# Designing a minibinder for a DinB-like protein

How can a helical binder cover greasy side chains while satisfying the polar and charged groups among them? This site, on a bacterial DinB-like domain-containing protein, poses that problem: its helices present leucines, isoleucines and a phenylalanine alongside threonines and charged residues.

Target sequence: MGAGFHVNDADRALLRQLRTLLLHLHKTLIDWQREEYELDHGTLQTTHLLQVIFNDEAFAWLRSMSGLIVRIDEALETRGQAPHKGGPYDAKGGPYEEPSIAPLVAQARELASPAAGSVYAERYHAALQELPEAVLAHRDLVTLLKLHNPPASA

Starting 66-residue binder: MKKKKKKELIEKERKEAEIVVIEMIEEILKNNDPDEAREKIKILLLLAKNYLFPEIRKKEKEADDD

Modelled complex:
Amino acid sequence: MGAGFHVNDADRALLRQLRTLLLHLHKTLIDWQREEYELDHGTLQTTHLLQVIFNDEAFAWLRSMSGLIVRIDEALETRGQAPHKGGPYDAKGGPYEEPSIAPLVAQARELASPAAGSVYAERYHAALQELPEAVLAHRDLVTLLKLHNPPASA
Amino acid sequence: MKKKKKKELIEKERKEAEIVVIEMIEEILKNNDPDEAREKIKILLLLAKNYLFPEIRKKEKEADDD
């Protein structure tokens, strides 16, 4: 019964696919940045690795992708908890379900096709030049995002 | 190098990593508003699952499918 209060099945499937692809791309890019970092600073021990990835400015360009993955996780875990629980604003069948994932998909598109001139764009494109695994992950992400534009039953 | 001594070193490093994660969570909670702290802690946990505790990620997939 909870139609309209959950992320619908097609949107949930899309978010799960986005999460999987972003997790893989994210880890690939962090591992690449880590290798560059270690060339300059020596091999990171396990106890320091997490602090460096989380806090060091060398990894700052990746934090928007980290945040997107977390927000996708939250959307997948939030079932019928949207503020539209018969809410006065969208009681008329507003686009609650669609707008709630649209910003996430838009952020994924921006990360996959970054505007020139940002540090993120420079690092992302450098990774694609150096890492076949990043190219494959990027291709899969772009393919998924293009498929989202057609009707969900396509 | 003896395998026993290498195993003890790995276990020591893992215990230290667990302490670091706890300390990082406490620092985030002390220095950020609730909404910002929530996101930062979830990012930290994402990284920890990828690099320190991959077994937890597998258990999350089982719970998510449940």

All structures and changes in binding here come from computation, not experiment. Substitutions are always in the binder, and each mutant is built from and compared with the incumbent, the best design so far.

## L46F

Q: Binder L46, in helix 2, packs against target S66 and I69. What does phenylalanine do here?

A: Predicted binding is improved, making this the incumbent. The ring keeps those contacts and reaches target L23, H26 and V70, probably filling space that leucine leaves empty. Binder Y51 also gains hydrogen bonds to target H26.

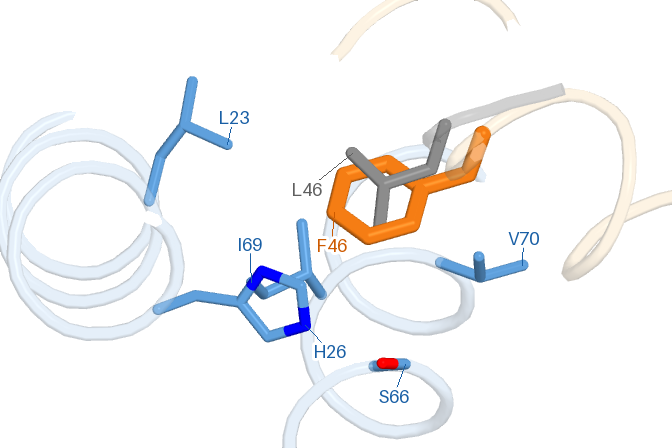
L46F beside target L23, H26, S66, I69 and V70, with the old side chain gray, the new one orange and target residues blue. These views use one predicted model apiece and draw its polar contacts as dashes; a bond that most other predictions lack is treated as absent in the text.

## E18K, I22V and N50K

Q: Binder E18 and I22, in helix 1, make no steady target contact, while N50 in helix 2 rests on target K27. How does this mutant fare?

A: It comes out behind in the prediction. K18 and V22 remain uninvolved, K50 only grazes target L23, and binder Y51 loses its hold on target K27 and the H26 backbone. Lysine may be unwelcome near K27, though that substitution is not tested alone.

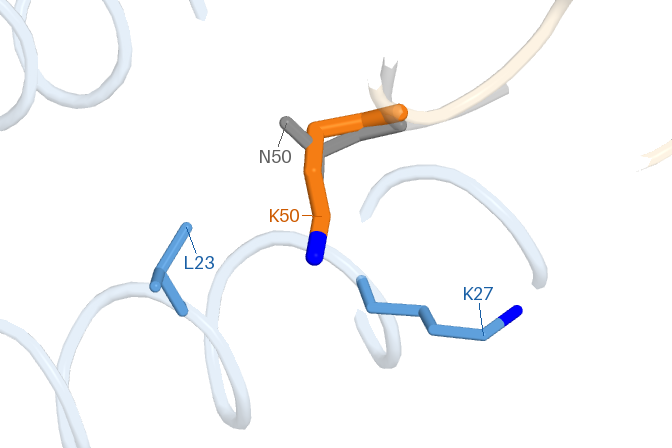
N50K with target L23 and K27.

## K5E, K40E and L52V

Q: Binder K5 has no steady partner. In helix 2, K40 brushes target F54, and L52 lies against target T46 and L50. What follows from changing all three?

A: The mutant comes out ahead in the prediction and becomes the incumbent. E40 packs against target F54 and forms a salt bridge with R63, V52 keeps target L50, and E5 stays uninvolved. Binder E55 gains a hydrogen bond to target T46. The new charge pairing is a plausible cause, but the credit cannot be divided.

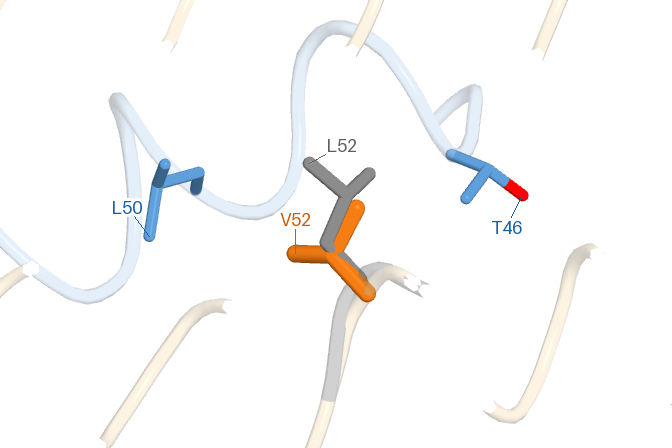
L52V with target T46 and L50.

## E13A, A17I and R57D

Q: Binder E13 hydrogen-bonds to target T46, A17 skims target T47, and R57 has no steady contact. What is the net effect?

A: Predicted binding is essentially unchanged, so the incumbent stays. A13 gives up the hydrogen bond, I17 packs against both threonines, and D57 finds no partner. The E13 bond appears dispensable here.

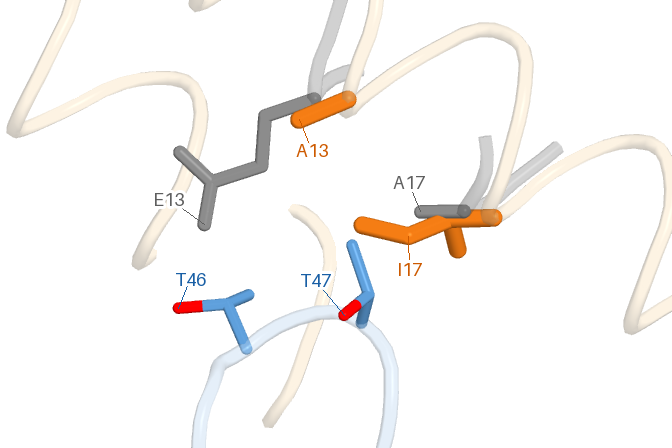
A17I and E13A with target T46 and T47.

## K42A

Q: Binder K42, in helix 2, lies against target V70 and forms a salt bridge with E74. What happens on shortening it to alanine?

A: The prediction stays about level. A42 hardly reaches either residue, while binder E39 picks up a salt bridge with target R71. That may compensate, or the original pair may contribute little.

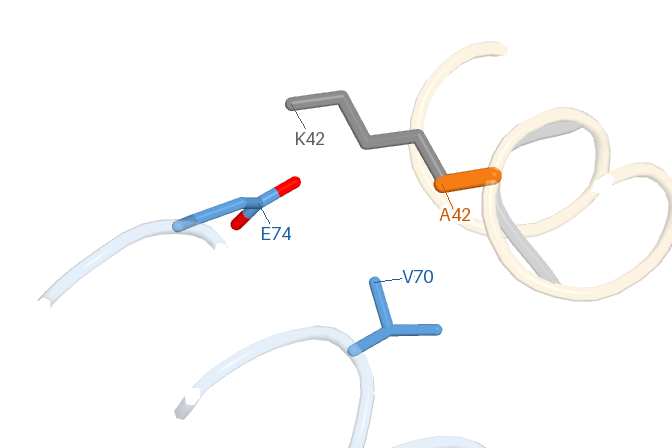
K42A with target V70 and E74.

## A17I

Q: Binder A17, in helix 1, only skims target T47. What does isoleucine do on its own?

A: It leaves predicted binding about the same. I17 packs against target T46 and T47, while binder E13 loses its hydrogen bond to T46. One modest contact may simply replace another.

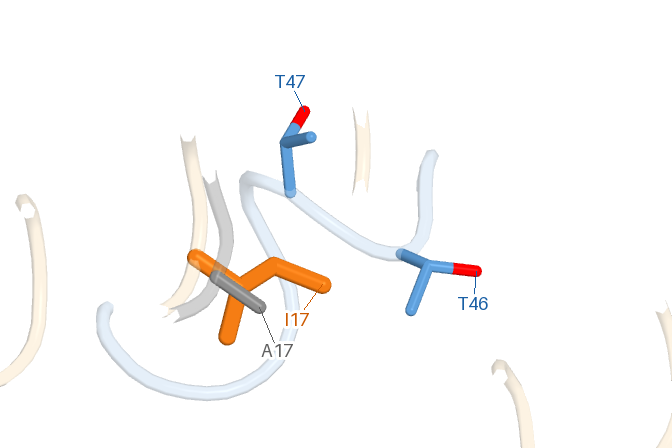
A17I with target T46 and T47.

## V20I

Q: In the incumbent, binder V20 in helix 1 makes glancing contact with target T47. Does an extra carbon matter?

A: Not appreciably, in the prediction. I20 settles against target T47 and Q51, but these polar neighbours probably offer little reward for added hydrocarbon.

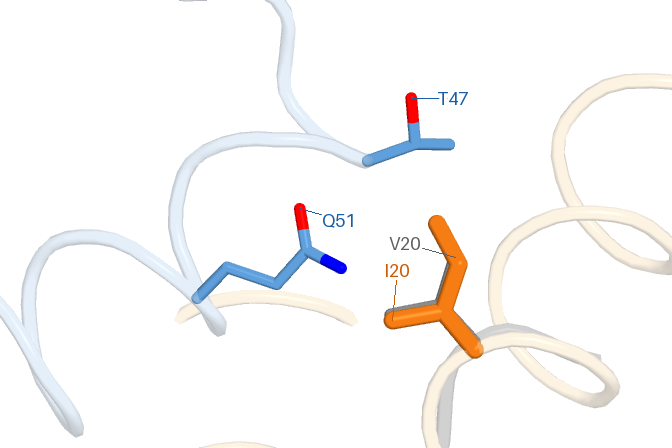
V20I with target T47 and Q51.

## K12E, E13A and E16I

Q: Along binder helix 1, K12 has no steady partner, E13 hydrogen-bonds to target T46, and E16 grazes target T47. How does this set compare?

A: Predicted binding is effectively unchanged. E12 stays uninvolved, A13 loses the bond, and I16 packs against target T47. This stretch seems tolerant of varied chemistry.

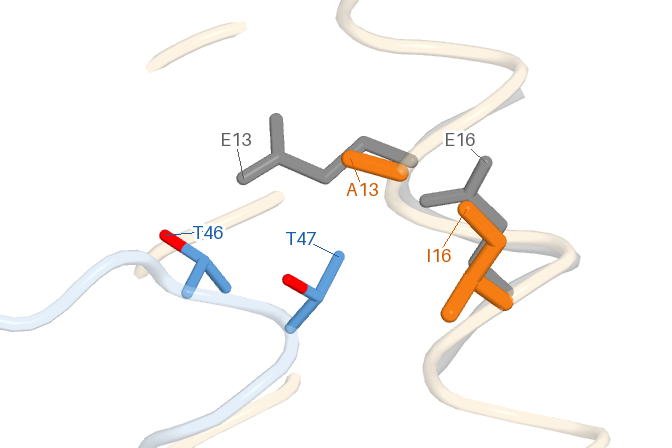
E13A and E16I with target T46 and T47.

## L29R

Q: Binder L29, in helix 1, makes no steady target contact. What does a positive charge do here?

A: The mutant roughly ties with the incumbent in the prediction. R29 finds no partner either, presumably because it sits outside the interface.

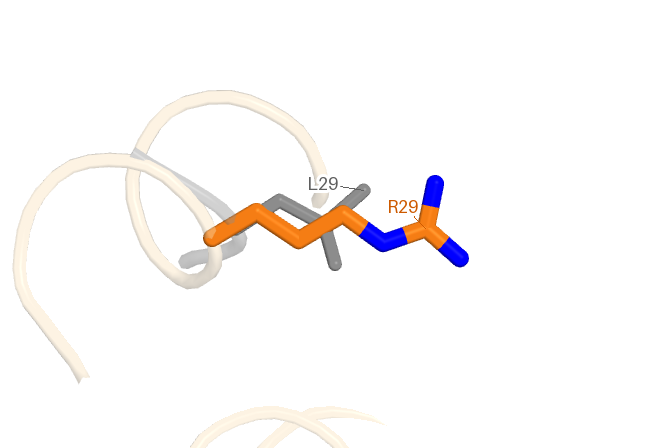
L29R, with no target residue near enough to draw.

## R38K

Q: In the incumbent, binder R38 in helix 2 forms a salt bridge with target E74. How does lysine compare?

A: Predicted binding holds about steady. K38 keeps the charge but makes no lasting contact, suggesting that this bridge carries little weight.

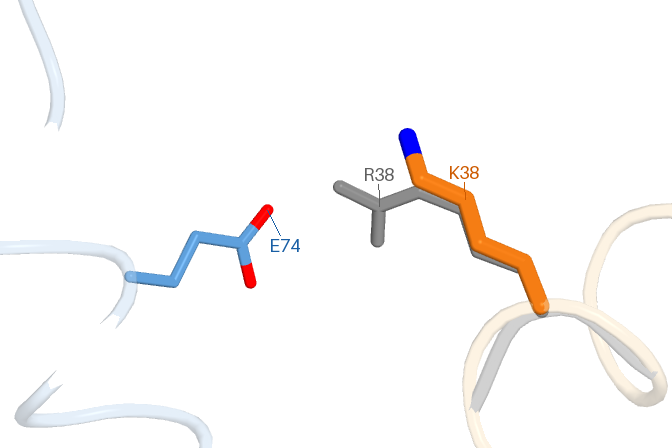
R38K with target E74.

## E16I, V20I and K42A

Q: Binder E16 and V20 brush target T47, while K42 engages target V70 and E74. What do these substitutions do together?

A: Once more, predicted binding is about unchanged. I16 and I20 pack against target T47, I20 also meets Q51, and A42 loses the salt bridge. Combining them reveals no hidden benefit.

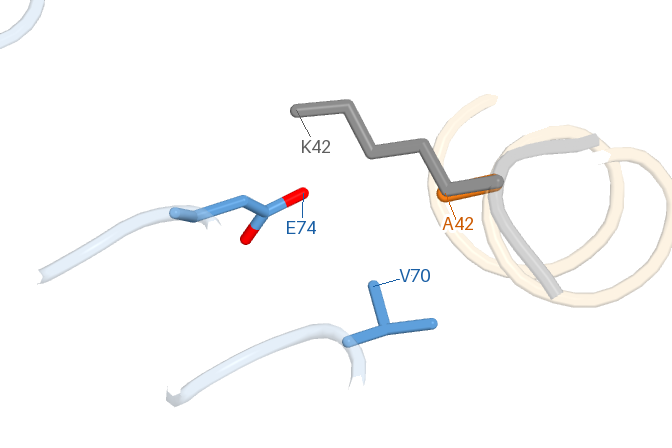
K42A with target V70 and E74.

## V21Y, E55K and K59Y

Q: Binder V21 grazes target L50. In helix 2, E55 forms a salt bridge with target R34, and both E55 and K59 hydrogen-bond to target T46. What is the result?

A: Predicted binding is sharply reduced, and the incumbent stands. Y21 packs against target L50, but Y59 has no steady contact and K55 puts a positive charge near target R34. Repulsion and the lost T46 bonds are likely contributors, though no substitution is isolated.

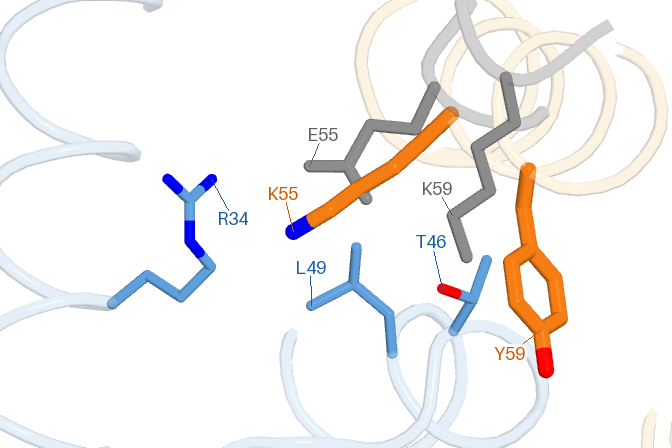
E55K and K59Y with target R34, T46 and L49.

## E13S, L47D and A48E

Q: Binder E13 hydrogen-bonds to target T46. In helix 2, L47 rests on target I53 and F54, and A48 on target L50. How do polar replacements fare?

A: They come out behind in the prediction. S13 only brushes the target threonines, D47 keeps target I53 but loses F54, and E48 lies against target L50. Carboxylates are costly to strip of water, so placing them on this greasy patch probably explains the decline.

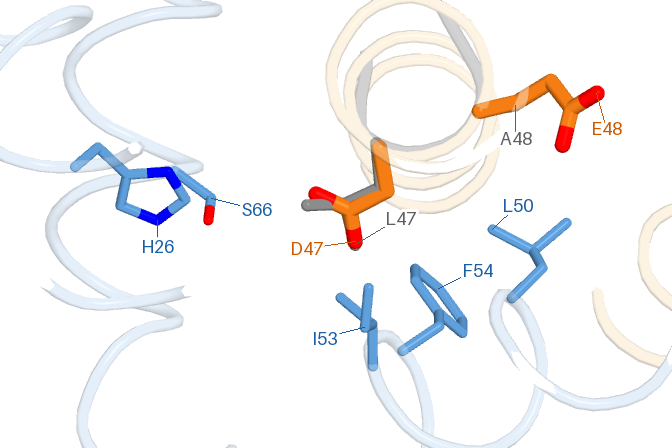
L47D and A48E with target H26, L50, I53, F54 and S66.

## E16N, A48I and E55A

Q: Binder E16 skims target T47, A48 sits against target L50, and E55 links target R34 and T46. Where does this mutant land?

A: It falls far behind in the prediction. N16 has no steady contact, I48 still meets target L50, and A55 loses the salt bridge and hydrogen bond. Binder Y51 also loses its bonds to the target backbone. Both mutants lacking E55 fare badly, which implicates that glutamate, although crowding by I48 could contribute.

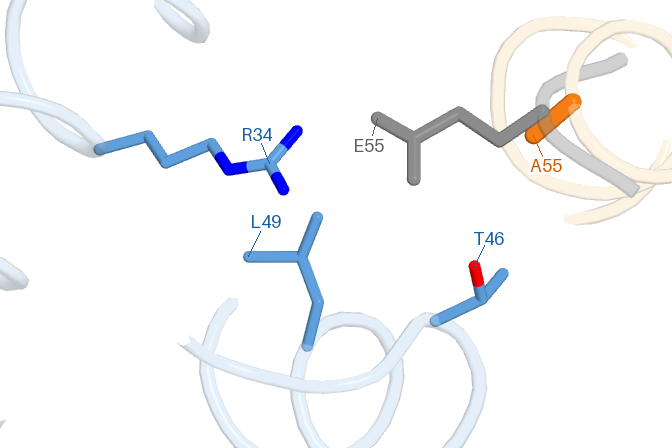
E55A with target R34, T46 and L49.

## I56A

Q: Binder I56, in helix 2, packs against target T46. What does trimming it do?

A: Predicted binding is reduced. A56 makes no steady contact, and binder E13 and Y51 lose hydrogen bonds to target T46 and the H26 backbone, respectively. Isoleucine's bulk probably helps seat this end of the helix.

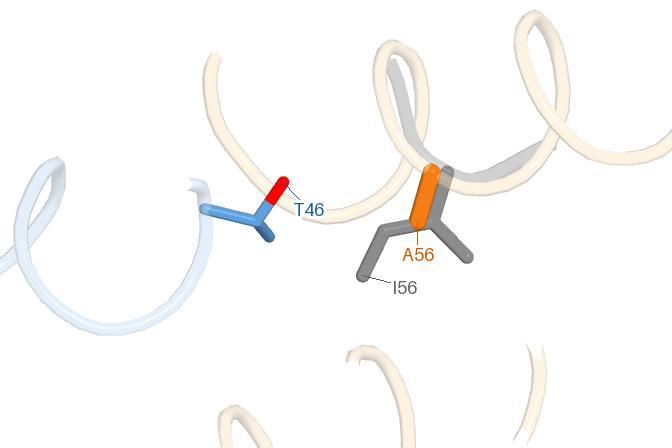
I56A with target T46.

## V20Q

Q: Binder V20 lightly touches target T47. How does a polar amide compare?

A: Neither design comes out clearly ahead in the prediction. Q20 hydrogen-bonds to the backbone of target T47, perhaps merely replacing a bond to water. Valine, isoleucine and glutamine all seem acceptable here.

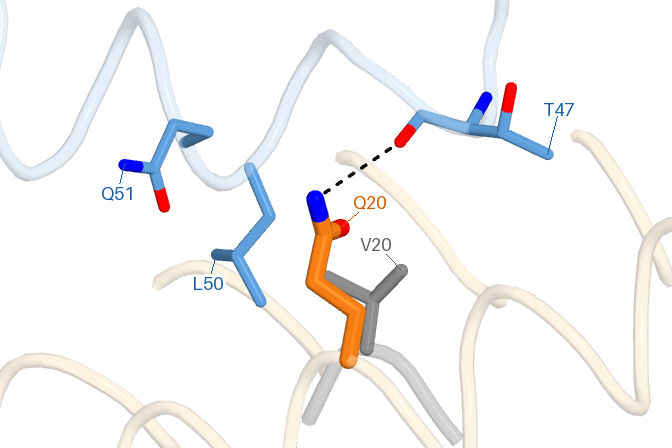
V20Q with target T47, L50 and Q51.

## E13N, F46L and I56T

Q: Binder E13 and I56 both contact target T46, while F46 spans target L23, H26, S66, I69 and V70. What does this combination do?

A: Predicted binding is greatly reduced. N13 loses the hydrogen bond, T56 has no steady contact, and L46 reaches only target S66 and I69. Binder Y51 lets go of target H26. The earlier single substitutions at binder positions 46 and 56 suggest that both losses of bulk contribute.

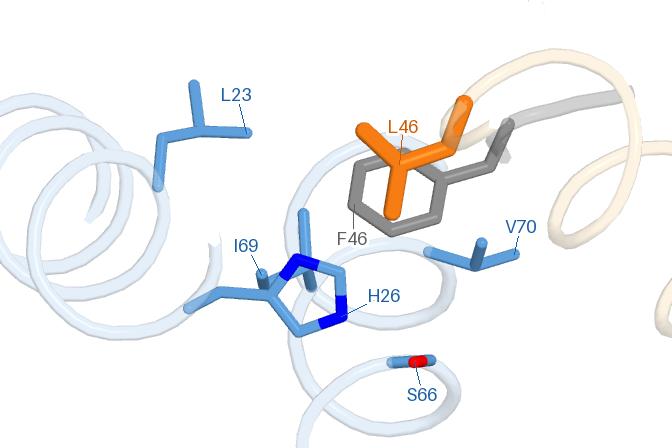
F46L with target L23, H26, S66, I69 and V70.

## What this target wants from a binder

The best design carries K5E, K40E, L46F and L52V. It comes out far ahead of the start in the prediction, with a confidently modelled interface.

Final sequence: MKKKEKKELIEKERKEAEIVVIEMIEEILKNNDPDEAREEIKILLFLAKNYVFPEIRKKEKEADDD

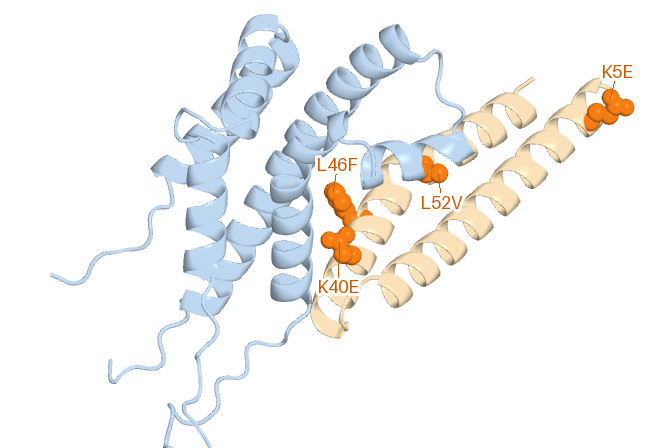
The final complex, with the target pale blue, the binder pale orange and side chains that differ from the start as orange spheres.

The predictions favor an interface carried mainly by binder helix 2. The clearest preferences are phenylalanine at binder position 46, reaching target L23, H26 and V70, and a bulky hydrophobic residue such as isoleucine at 56, against target T46. Combined substitutions also point to glutamate at binder 55 facing target R34, leucine at 47 and alanine at 48, and possibly glutamate at 40 facing target R63.

Binder M24, I28, I43 and L44 cover target F54, and binder Y51 packs and hydrogen-bonds around target H26 and K27, though none of these is varied.

Extra packing near target T47 brings no clear predicted gain, and either salt bridge to target E74 can be spared. The predictions argue against shrinking binder positions 46 or 56 and, less directly, against positive charges near target K27 or R34 and carboxylates on the target's L50, I53 and F54 patch.